# Mutating a nanobody against a NusG-like domain

Our target is a NusG-like N-terminal domain-containing protein from Pseudomonadota.

Target sequence: MSHWHAVLCKPRREALAEANLRNQGFDVYLPRMIGLRRRAGRWEKTIEPLFPRYLFLNAGEGGRGLAPVRSTLGVTDLVRFCGAPALVPPGVVEALREAADPETGCHRFRAAPFAAGERVRFAAGPFKGLEGLFEVESGEARVIVLLELLGKTNRLTVNRDWLVAAH

Starting nanobody, numbered sequentially rather than by an antibody scheme: QLQLVESGGGLVQAGGSMRLSCAASGTLINYVMGWHRQAPGKQRELVARIYGSSIYYDDSVKGRFTISRDNTKNTVYLQMNSLKVEDTAVYYCAALNFGIEDYAPLKEYWGQGTQVTVSS

In silico complex, binder last:
Amino acid sequence: MSHWHAVLCKPRREALAEANLRNQGFDVYLPRMIGLRRRAGRWEKTIEPLFPRYLFLNAGEGGRGLAPVRSTLGVTDLVRFCGAPALVPPGVVEALREAADPETGCHRFRAAPFAAGERVRFAAGPFKGLEGLFEVESGEARVIVLLELLGKTNRLTVNRDWLVAAH
Amino acid sequence: QLQLVESGGGLVQAGGSMRLSCAASGTLINYVMGWHRQAPGKQRELVARIYGSSIYYDDSVKGRFTISRDNTKNTVYLQMNSLKVEDTAVYYCAALNFGIEDYAPLKEYWGQGTQVTVSS
Repeated sequence: MSHWHAVLCKPRREALAEANLRNQGFDVYLPRMIGLRRRAGRWEKTIEPLFPRYLFLNAGEGGRGLAPVRSTLGVTDLVRFCGAPALVPPGVVEALREAADPETGCHRFRAAPFAAGERVRFAAGPFKGLEGLFEVESGEARVIVLLELLGKTNRLTVNRDWLVAAH
Repeated sequence: QLQLVESGGGLVQAGGSMRLSCAASGTLINYVMGWHRQAPGKQRELVARIYGSSIYYDDSVKGRFTISRDNTKNTVYLQMNSLKVEDTAVYYCAALNFGIEDYAPLKEYWGQGTQVTVSS
């Protein structure tokens, strides 16, 4: 059973954070995108984070401690909700990996709508709320979508805990 | 400027096995490594890909081919078992640099290829 958390990285240090966390033995996923950036008056393909400043980390079963994450080079901290490491909804990381291009392992921007089957999978599965993710050119806008998903998931968990404790 | 050199190809009978090697001129630790093949008159196609612990296989080779890497030798391998005539192709090693710098330009590196011929 996988429990995924989001990690906030230092700006433009996502790949460095990935390498250092993986070297510490964490199971890590940094989703990447083939982007276009204007450089010296022309467009150039680049490899960039799908969610700037964010990657995903699975501590694994059996309680590998998360304390080292904050002190890892390239990392600011785990994303937290009310002091606890925020949980990524189940299946989201797996669905992101499946949506990546097999040849590169990267995602790509899609200016046109996805094929009908691809949209149905996002709309009906653990990806509900992320339907337009790959149509968004701005990484910062994609981060807003991610953070809204995380906030909704973790707000519901906190509210249940508070209601139980109030009894 | 990463250089890739494939070796290990040749003639093999159907049902046989063969191991391809791809030697790199530098460290592969931050690269997505892949094997591609191109049969006569066909487009080049992805066979297998490895990055860290993430491995992908095309459906046509699952269960028969195994991709692996030895970072101390800067070498990627493709073990091919239960070979079929349709596996006949030029096999190319490819590398895509993820690096440790985000927003880097997309850079792909390709070997010159090694011929694999499977006879019936």

Nothing here has been assayed; every structure and every effect on binding is a model's prediction.

## CDR2 and the target loop at Pro102

We begin with Arg49→Asn/Tyr56→Phe. One would expect this variant to bind far more weakly than the starting design, our baseline. In the baseline, the binder's Arg49 hydrogen-bonds to the backbone of target Pro102 and rests against target Glu103, while its Tyr56 leans on the same proline. Asparagine lacks arginine's reach and positive charge, which may matter beside an acidic loop. But the variant cannot be placed reliably on the target, and we cannot separate the two mutations.

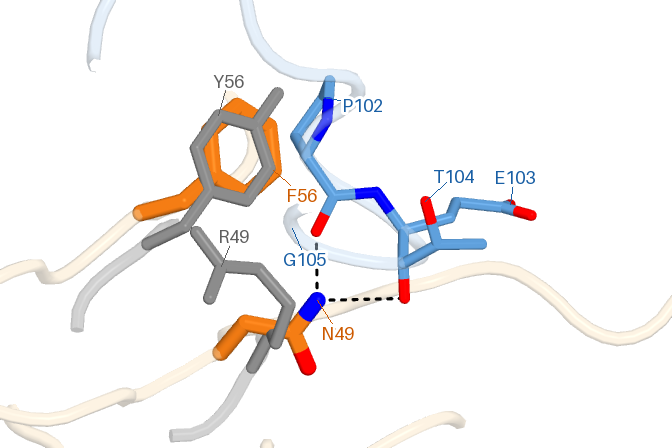
Arg49→Asn/Tyr56→Phe beside target Pro102 and Glu103, with old side chains in gray, new ones in orange and target residues in blue. Here and below, any dashes link polar atoms that lie close in one sampled model; a bond that most other predictions lack is treated as absent in the text.

## CDR3, CDR1 and the surface around target Ile47

Now take Ala104→Trp. Predicted binding deteriorates sharply. The binder's Ala104 pairs its backbone with that of Ile47, in a target strand. Such a hydrogen bond needs the two chains close together, and a bulky indole plausibly keeps them apart.

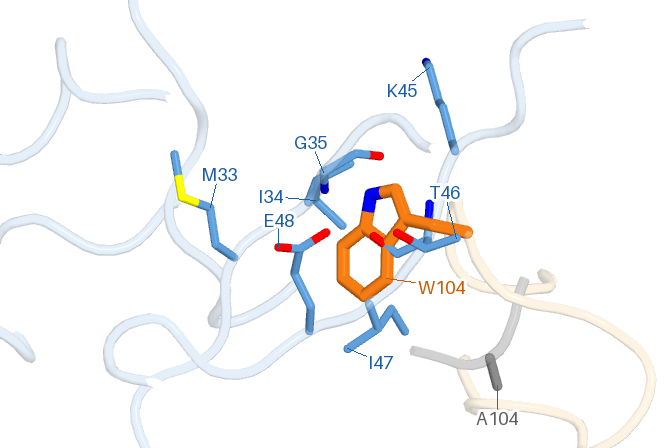
Ala104→Trp, laid onto the baseline pose, near target Lys45, Thr46 and Ile47.

The Val32→Ile/Tyr56→Phe variant is predicted to be a far worse binder than the baseline. Val32, in CDR1, only grazes target Glu103 and Thr104, and the binder's Tyr56 sits against target Pro102. Adding a carbon to one and removing a hydroxyl from the other are modest changes, and these contacts do not explain so large a loss.

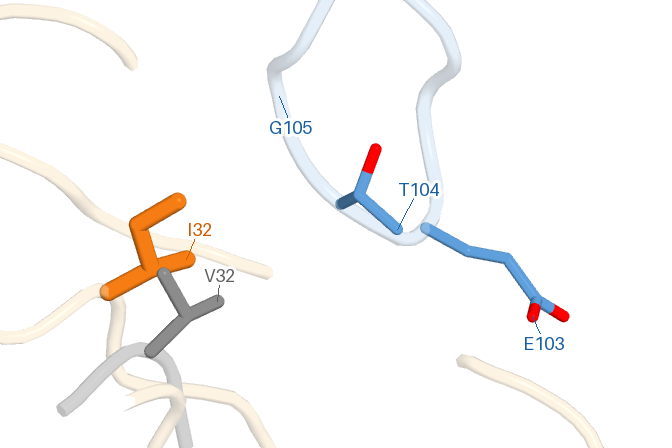
Val32→Ile beside target Glu103, Thr104 and Gly105.

With Tyr103→Val, one would expect weaker binding than the baseline's. This CDR3 tyrosine spreads across target Arg12, Arg37, Glu48 and Pro49, and its backbone bonds to target Ile47. Valine is shorter and branches right beside the backbone, so it may suit this loop poorly. That is an inference, since the variant's position on the target is uncertain.

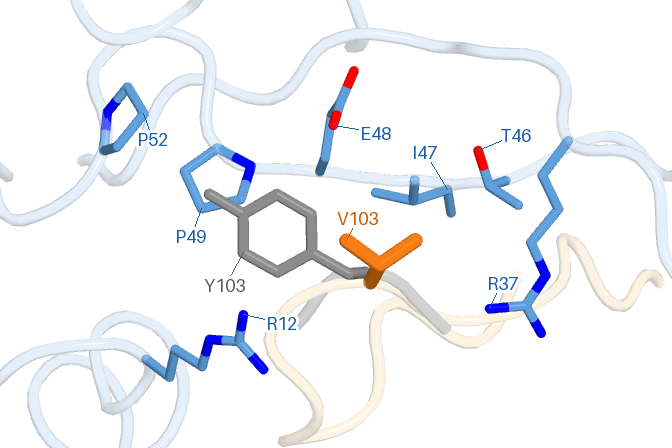
Tyr103→Val among target Arg12, Arg37, Glu48 and Pro49.

For Phe98→His/Tyr103→Leu/Pro105→Tyr, modelled binding falls steeply. In the baseline's CDR3, Phe98 nestles against target Arg32, Ile47 and Cys106, Tyr103 covers the patch around target Pro49, and Pro105 meets target Glu44. We have made one ring more polar, removed another and given up proline's backbone constraint. Any of these could contribute.

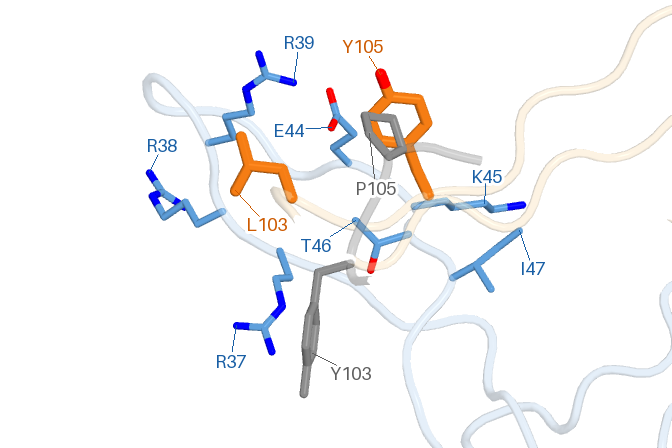
Tyr103→Leu/Pro105→Tyr, overlaid on the baseline pose, near target Arg37, Arg39 and Glu44.

Next is Tyr103→Lys/Ala104→Leu, computed to be a much poorer binder than the baseline. Both original residues make backbone hydrogen bonds with target Ile47. Lysine would bring a positive charge toward target Arg12 and Arg37, and leucine would add bulk where the chains run close. Either could disturb the pairing, though we have no dependable complex to inspect.

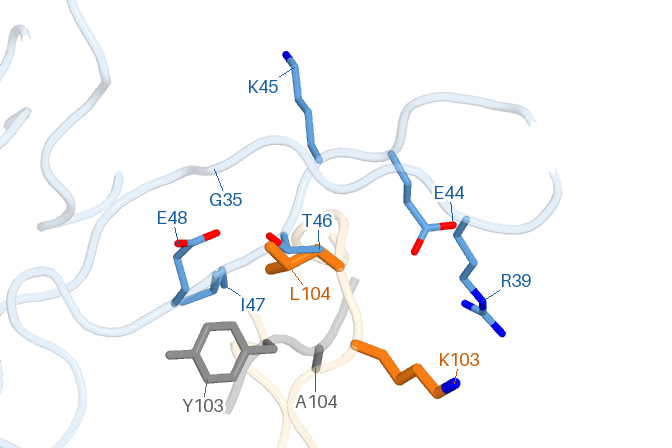
Tyr103→Lys/Ala104→Leu, superimposed on the baseline pose, along target Glu44 through Glu48.

One would expect Val32→Leu/Pro105→His to hold the target more weakly than the baseline does. The binder's Val32 lies at the fringe of the interface, whereas its Pro105 rests directly on target Glu44. Perhaps proline's ring keeps CDR3 shaped for the target strand in a way histidine cannot, but this trial does not isolate it.

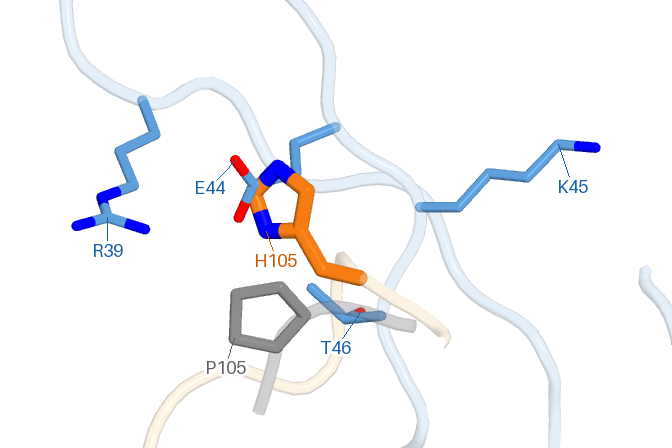
Pro105→His, placed on the baseline pose, beside target Arg39 and Glu44.

With Tyr56→Leu/Tyr103→Lys/Leu106→Asn, predicted binding drops a long way. The binder's Leu106 pairs its backbone with target Lys45 and lays its side chain against that lysine and target Ile47. Polar asparagine seems a poor match for those hydrocarbon surfaces. However, the tyrosines that meet target Pro102 and Pro49 are replaced too, so the cause remains open.

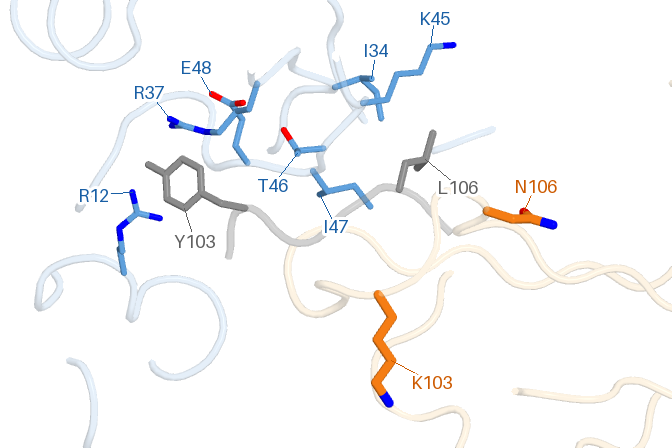
Tyr103→Lys/Leu106→Asn, laid onto the baseline pose, near target Arg12, Lys45 and Ile47.

The Ala104→Val/Leu106→Arg variant is modelled as a far weaker binder than the baseline. These CDR3 positions fasten the loop to the backbone of target Ile47 and Lys45. Valine may crowd the pairing, and arginine would put a positive charge beside the target's lysine. No convincing bound arrangement emerges, and the starting design remains our baseline.

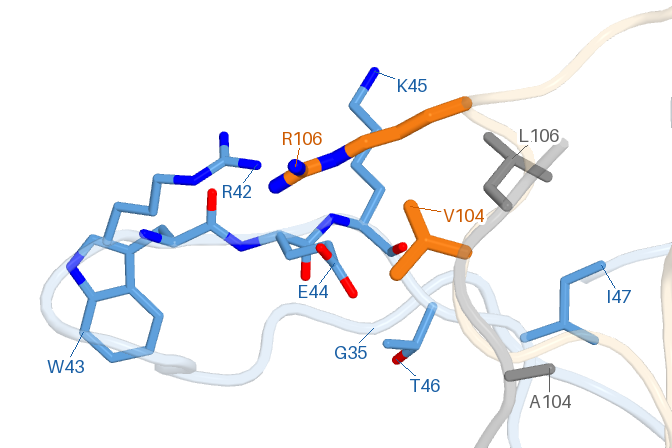
Ala104→Val/Leu106→Arg, overlaid on the baseline pose, along target Arg42 through Ile47.

## The target loops at Pro102 and Arg12

Consider Tyr56→Val on its own. One would expect it to bind more tightly than the baseline, and we carry it forward. In CDR2, the tyrosine leans on target Pro102, whereas valine hardly reaches it. So less contact accompanies a better prediction. The contacts do not tell us why, but the ring appears dispensable.

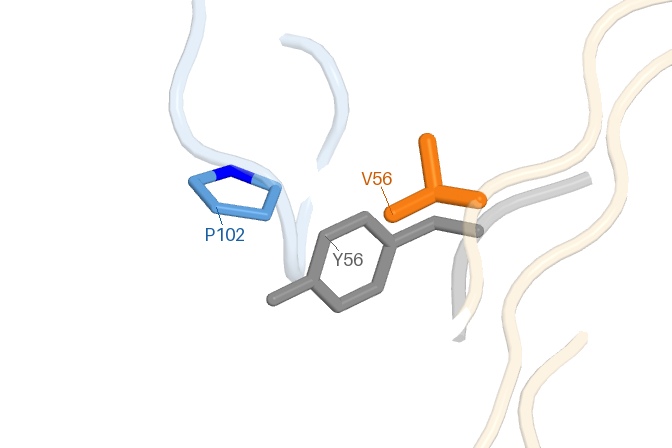
Tyr56→Val beside target Pro102.

For Phe98→Tyr/Asp102→Ser, predicted binding improves, and both mutations join the baseline. The binder's Tyr98 keeps the ring's contacts with target Arg32, Ile47 and Cys106, and adds hydrogen bonds to the backbone of target Thr104 and Gly105.

The binder's Asp102 bonds to the backbone of target Glu14 and Ala15, but holds a negative charge close to that glutamate. Serine keeps those bonds without the repulsion, and adds bonds to the target's Arg12 backbone and Glu14 side chain. Elsewhere, binder Ser53 loses its hydrogen bond to target Asp27, and binder Tyr103 its backbone bond to target Ile47. Both mutations make chemical sense, but neither can claim the gain alone.

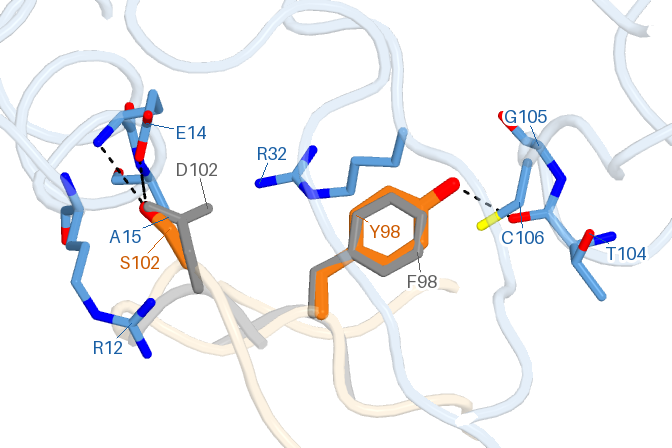
Phe98→Tyr/Asp102→Ser with target Arg12, Glu14, Arg32, Thr104 and Gly105.

The Val56→Lys variant is predicted to be about as good a binder as the baseline, so valine stays. Lysine's long chain restores contact with target Pro102, to no evident benefit. Touching that proline from this position seems to count for little.

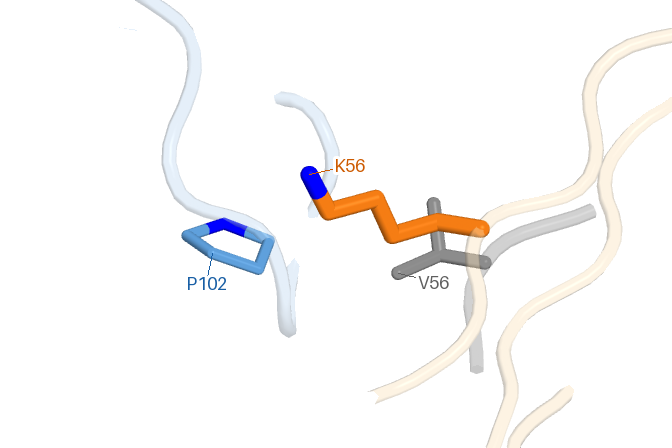
Val56→Lys next to target Pro102.

## CDR3 and its neighbors, from target Pro49 to Thr104

With Tyr98→Lys/Pro105→Leu, one would expect far weaker binding than the baseline's. Lysine gives up the ring and hydroxyl that the binder's Tyr98 offers the target, and would set a positive charge near target Arg32. Leucine removes the rigid proline facing target Glu44. Repulsion and a looser loop are both plausible, although the modelled complex is too uncertain to show either.

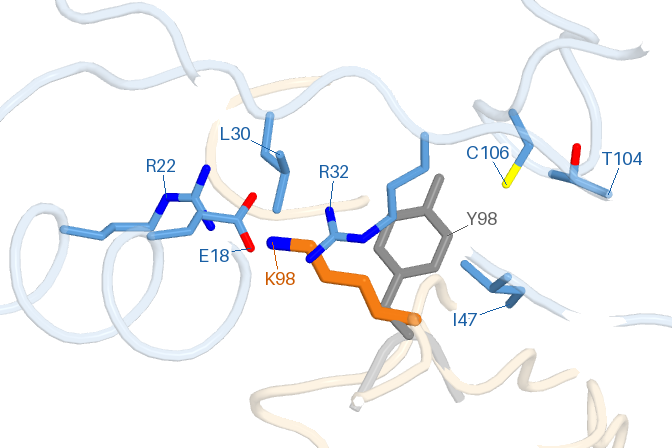
Tyr98→Lys, superimposed on the baseline pose, near target Arg32, Ile47 and Cys106.

For Arg49→His/Ile100→Leu/Tyr103→Thr, computed binding deteriorates greatly. In the baseline, binder Arg49 bonds to the backbone of target Pro102, binder Ile100 brushes target Ala15 and Leu16, and binder Tyr103 covers target Arg12, Glu48 and Pro49. Histidine may fall short of arginine's partner, and threonine branches as the valine tried at 103 does. We cannot divide the loss among the three.

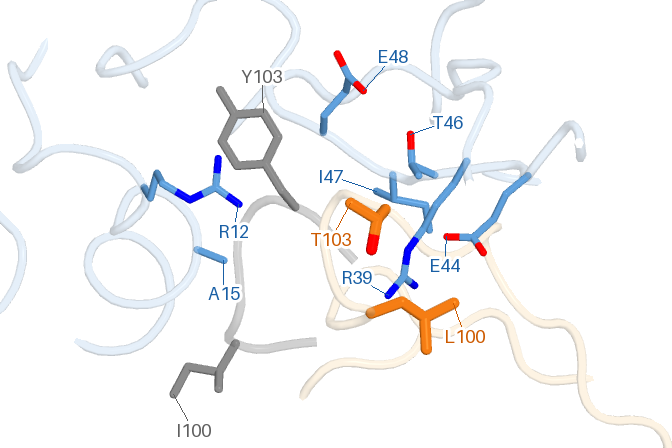
Ile100→Leu/Tyr103→Thr, placed on the baseline pose, near target Arg12, Ala15 and Glu48.

The Tyr98→Asn/Tyr103→Asn/Ala104→Gly variant is predicted to be roughly as good a binder as the baseline, which we keep. On the binder, Asn98 retains only the contact with target Ile47, Asn103 merely skims the patch around target Pro49, and Gly104 preserves the backbone bond to target Ile47.

Contacts also shift elsewhere. In CDR1, Ile29 now meets target Arg22 and Asn23, and Asn30 bonds to the backbone of target Ala15. In CDR2, Arg49 loses its packing against target Glu103, while Tyr51 loses packing against target Glu18 and a hydrogen bond to target Arg22. The gains may offset the losses, so the two CDR3 tyrosines do not appear essential in every setting.

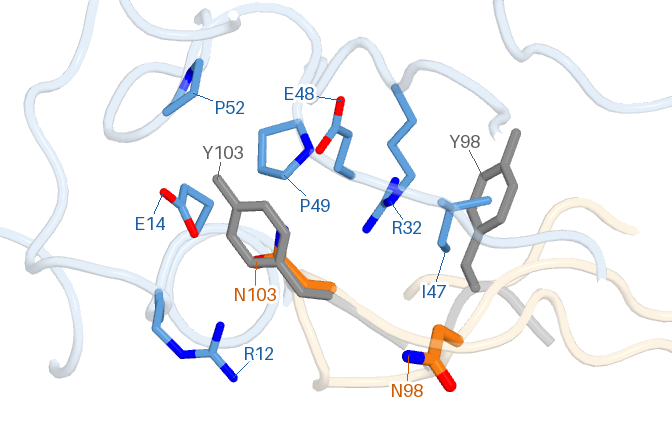
Tyr98→Asn/Tyr103→Asn with target Arg12, Arg32, Ile47 and Pro49.

One would expect Val32→Leu/Leu96→Ile/Asn97→Asp to bind more tightly than the baseline, and all three mutations are kept. In CDR1, Leu32 still only grazes target Glu103 and Thr104, and now Gly105 too. In CDR3, Ile96 keeps leucine's contact with target Thr104 but drops that with target Ile47, which position 97 scarcely touches before or after. The binder's Arg49 also stops resting on target Glu103. These contacts do not explain the gain; a subtle change in loop shape is one possibility.

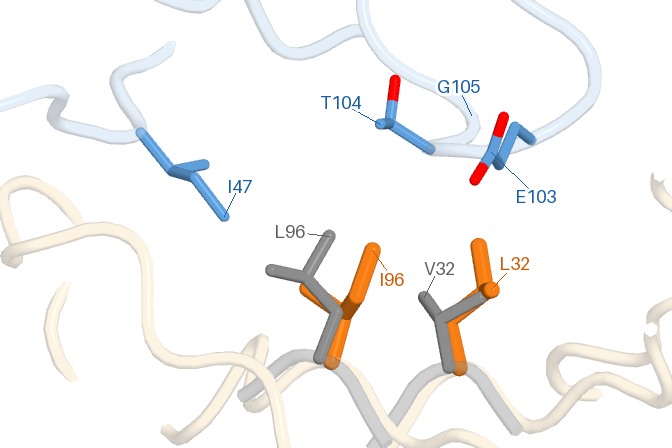
Val32→Leu/Leu96→Ile near target Ile47, Glu103, Thr104 and Gly105.

## The interface as a whole

The best design carries Val32→Leu/Tyr56→Val/Leu96→Ile/Asn97→Asp/Phe98→Tyr/Asp102→Ser. It is predicted to bind far better than the start, and its interface is modelled with confidence.

Its sequence: QLQLVESGGGLVQAGGSMRLSCAASGTLINYLMGWHRQAPGKQRELVARIYGSSIVYDDSVKGRFTISRDNTKNTVYLQMNSLKVEDTAVYYCAAIDYGIESYAPLKEYWGQGTQVTVSS

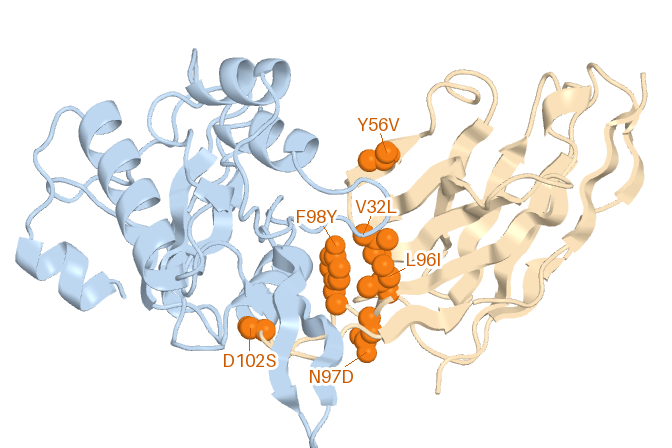
The whole final complex, with the target in pale blue, the binder in pale orange and side chains that differ from the start as orange spheres.

So what does this target want? The predictions favor a CDR3 that runs along the target strand, with binder Ala104 and Leu106 bonded to the backbone of target Ile47 and Lys45. They point to a small residue at 104, proline at 105 and a hydrophobic side chain at 106, although the last two are only ever changed alongside other positions.

Earlier in the loop, they favor tyrosine at 98, with its ring against target Arg32, Ile47 and Cys106 and a hydrogen bond to the backbone of target Thr104, together with a small, neutral serine at 102 beside target Glu14. Tyrosine is preferred to valine at 103, though asparagines at 98 and 103 are tolerated in combination with Gly104. The binder's Ile96 and Ile100 add contacts with target Thr104 and Leu16, respectively.

Outside CDR3, the binder's His36, Leu46 and Arg49 hold the target loop at Pro102 and Glu103, and its Tyr51 hydrogen-bonds to target Glu18 and Arg22, although none of these is tested alone. Binder position 56 needs no ring, with valine and lysine serving about equally.

The predictions argue against bulk at binder position 104. More tentatively, they discourage a short branched residue at 103, an acid facing target Glu14, and positive charges at 98, 103 or 106, where the target already presents arginine or lysine.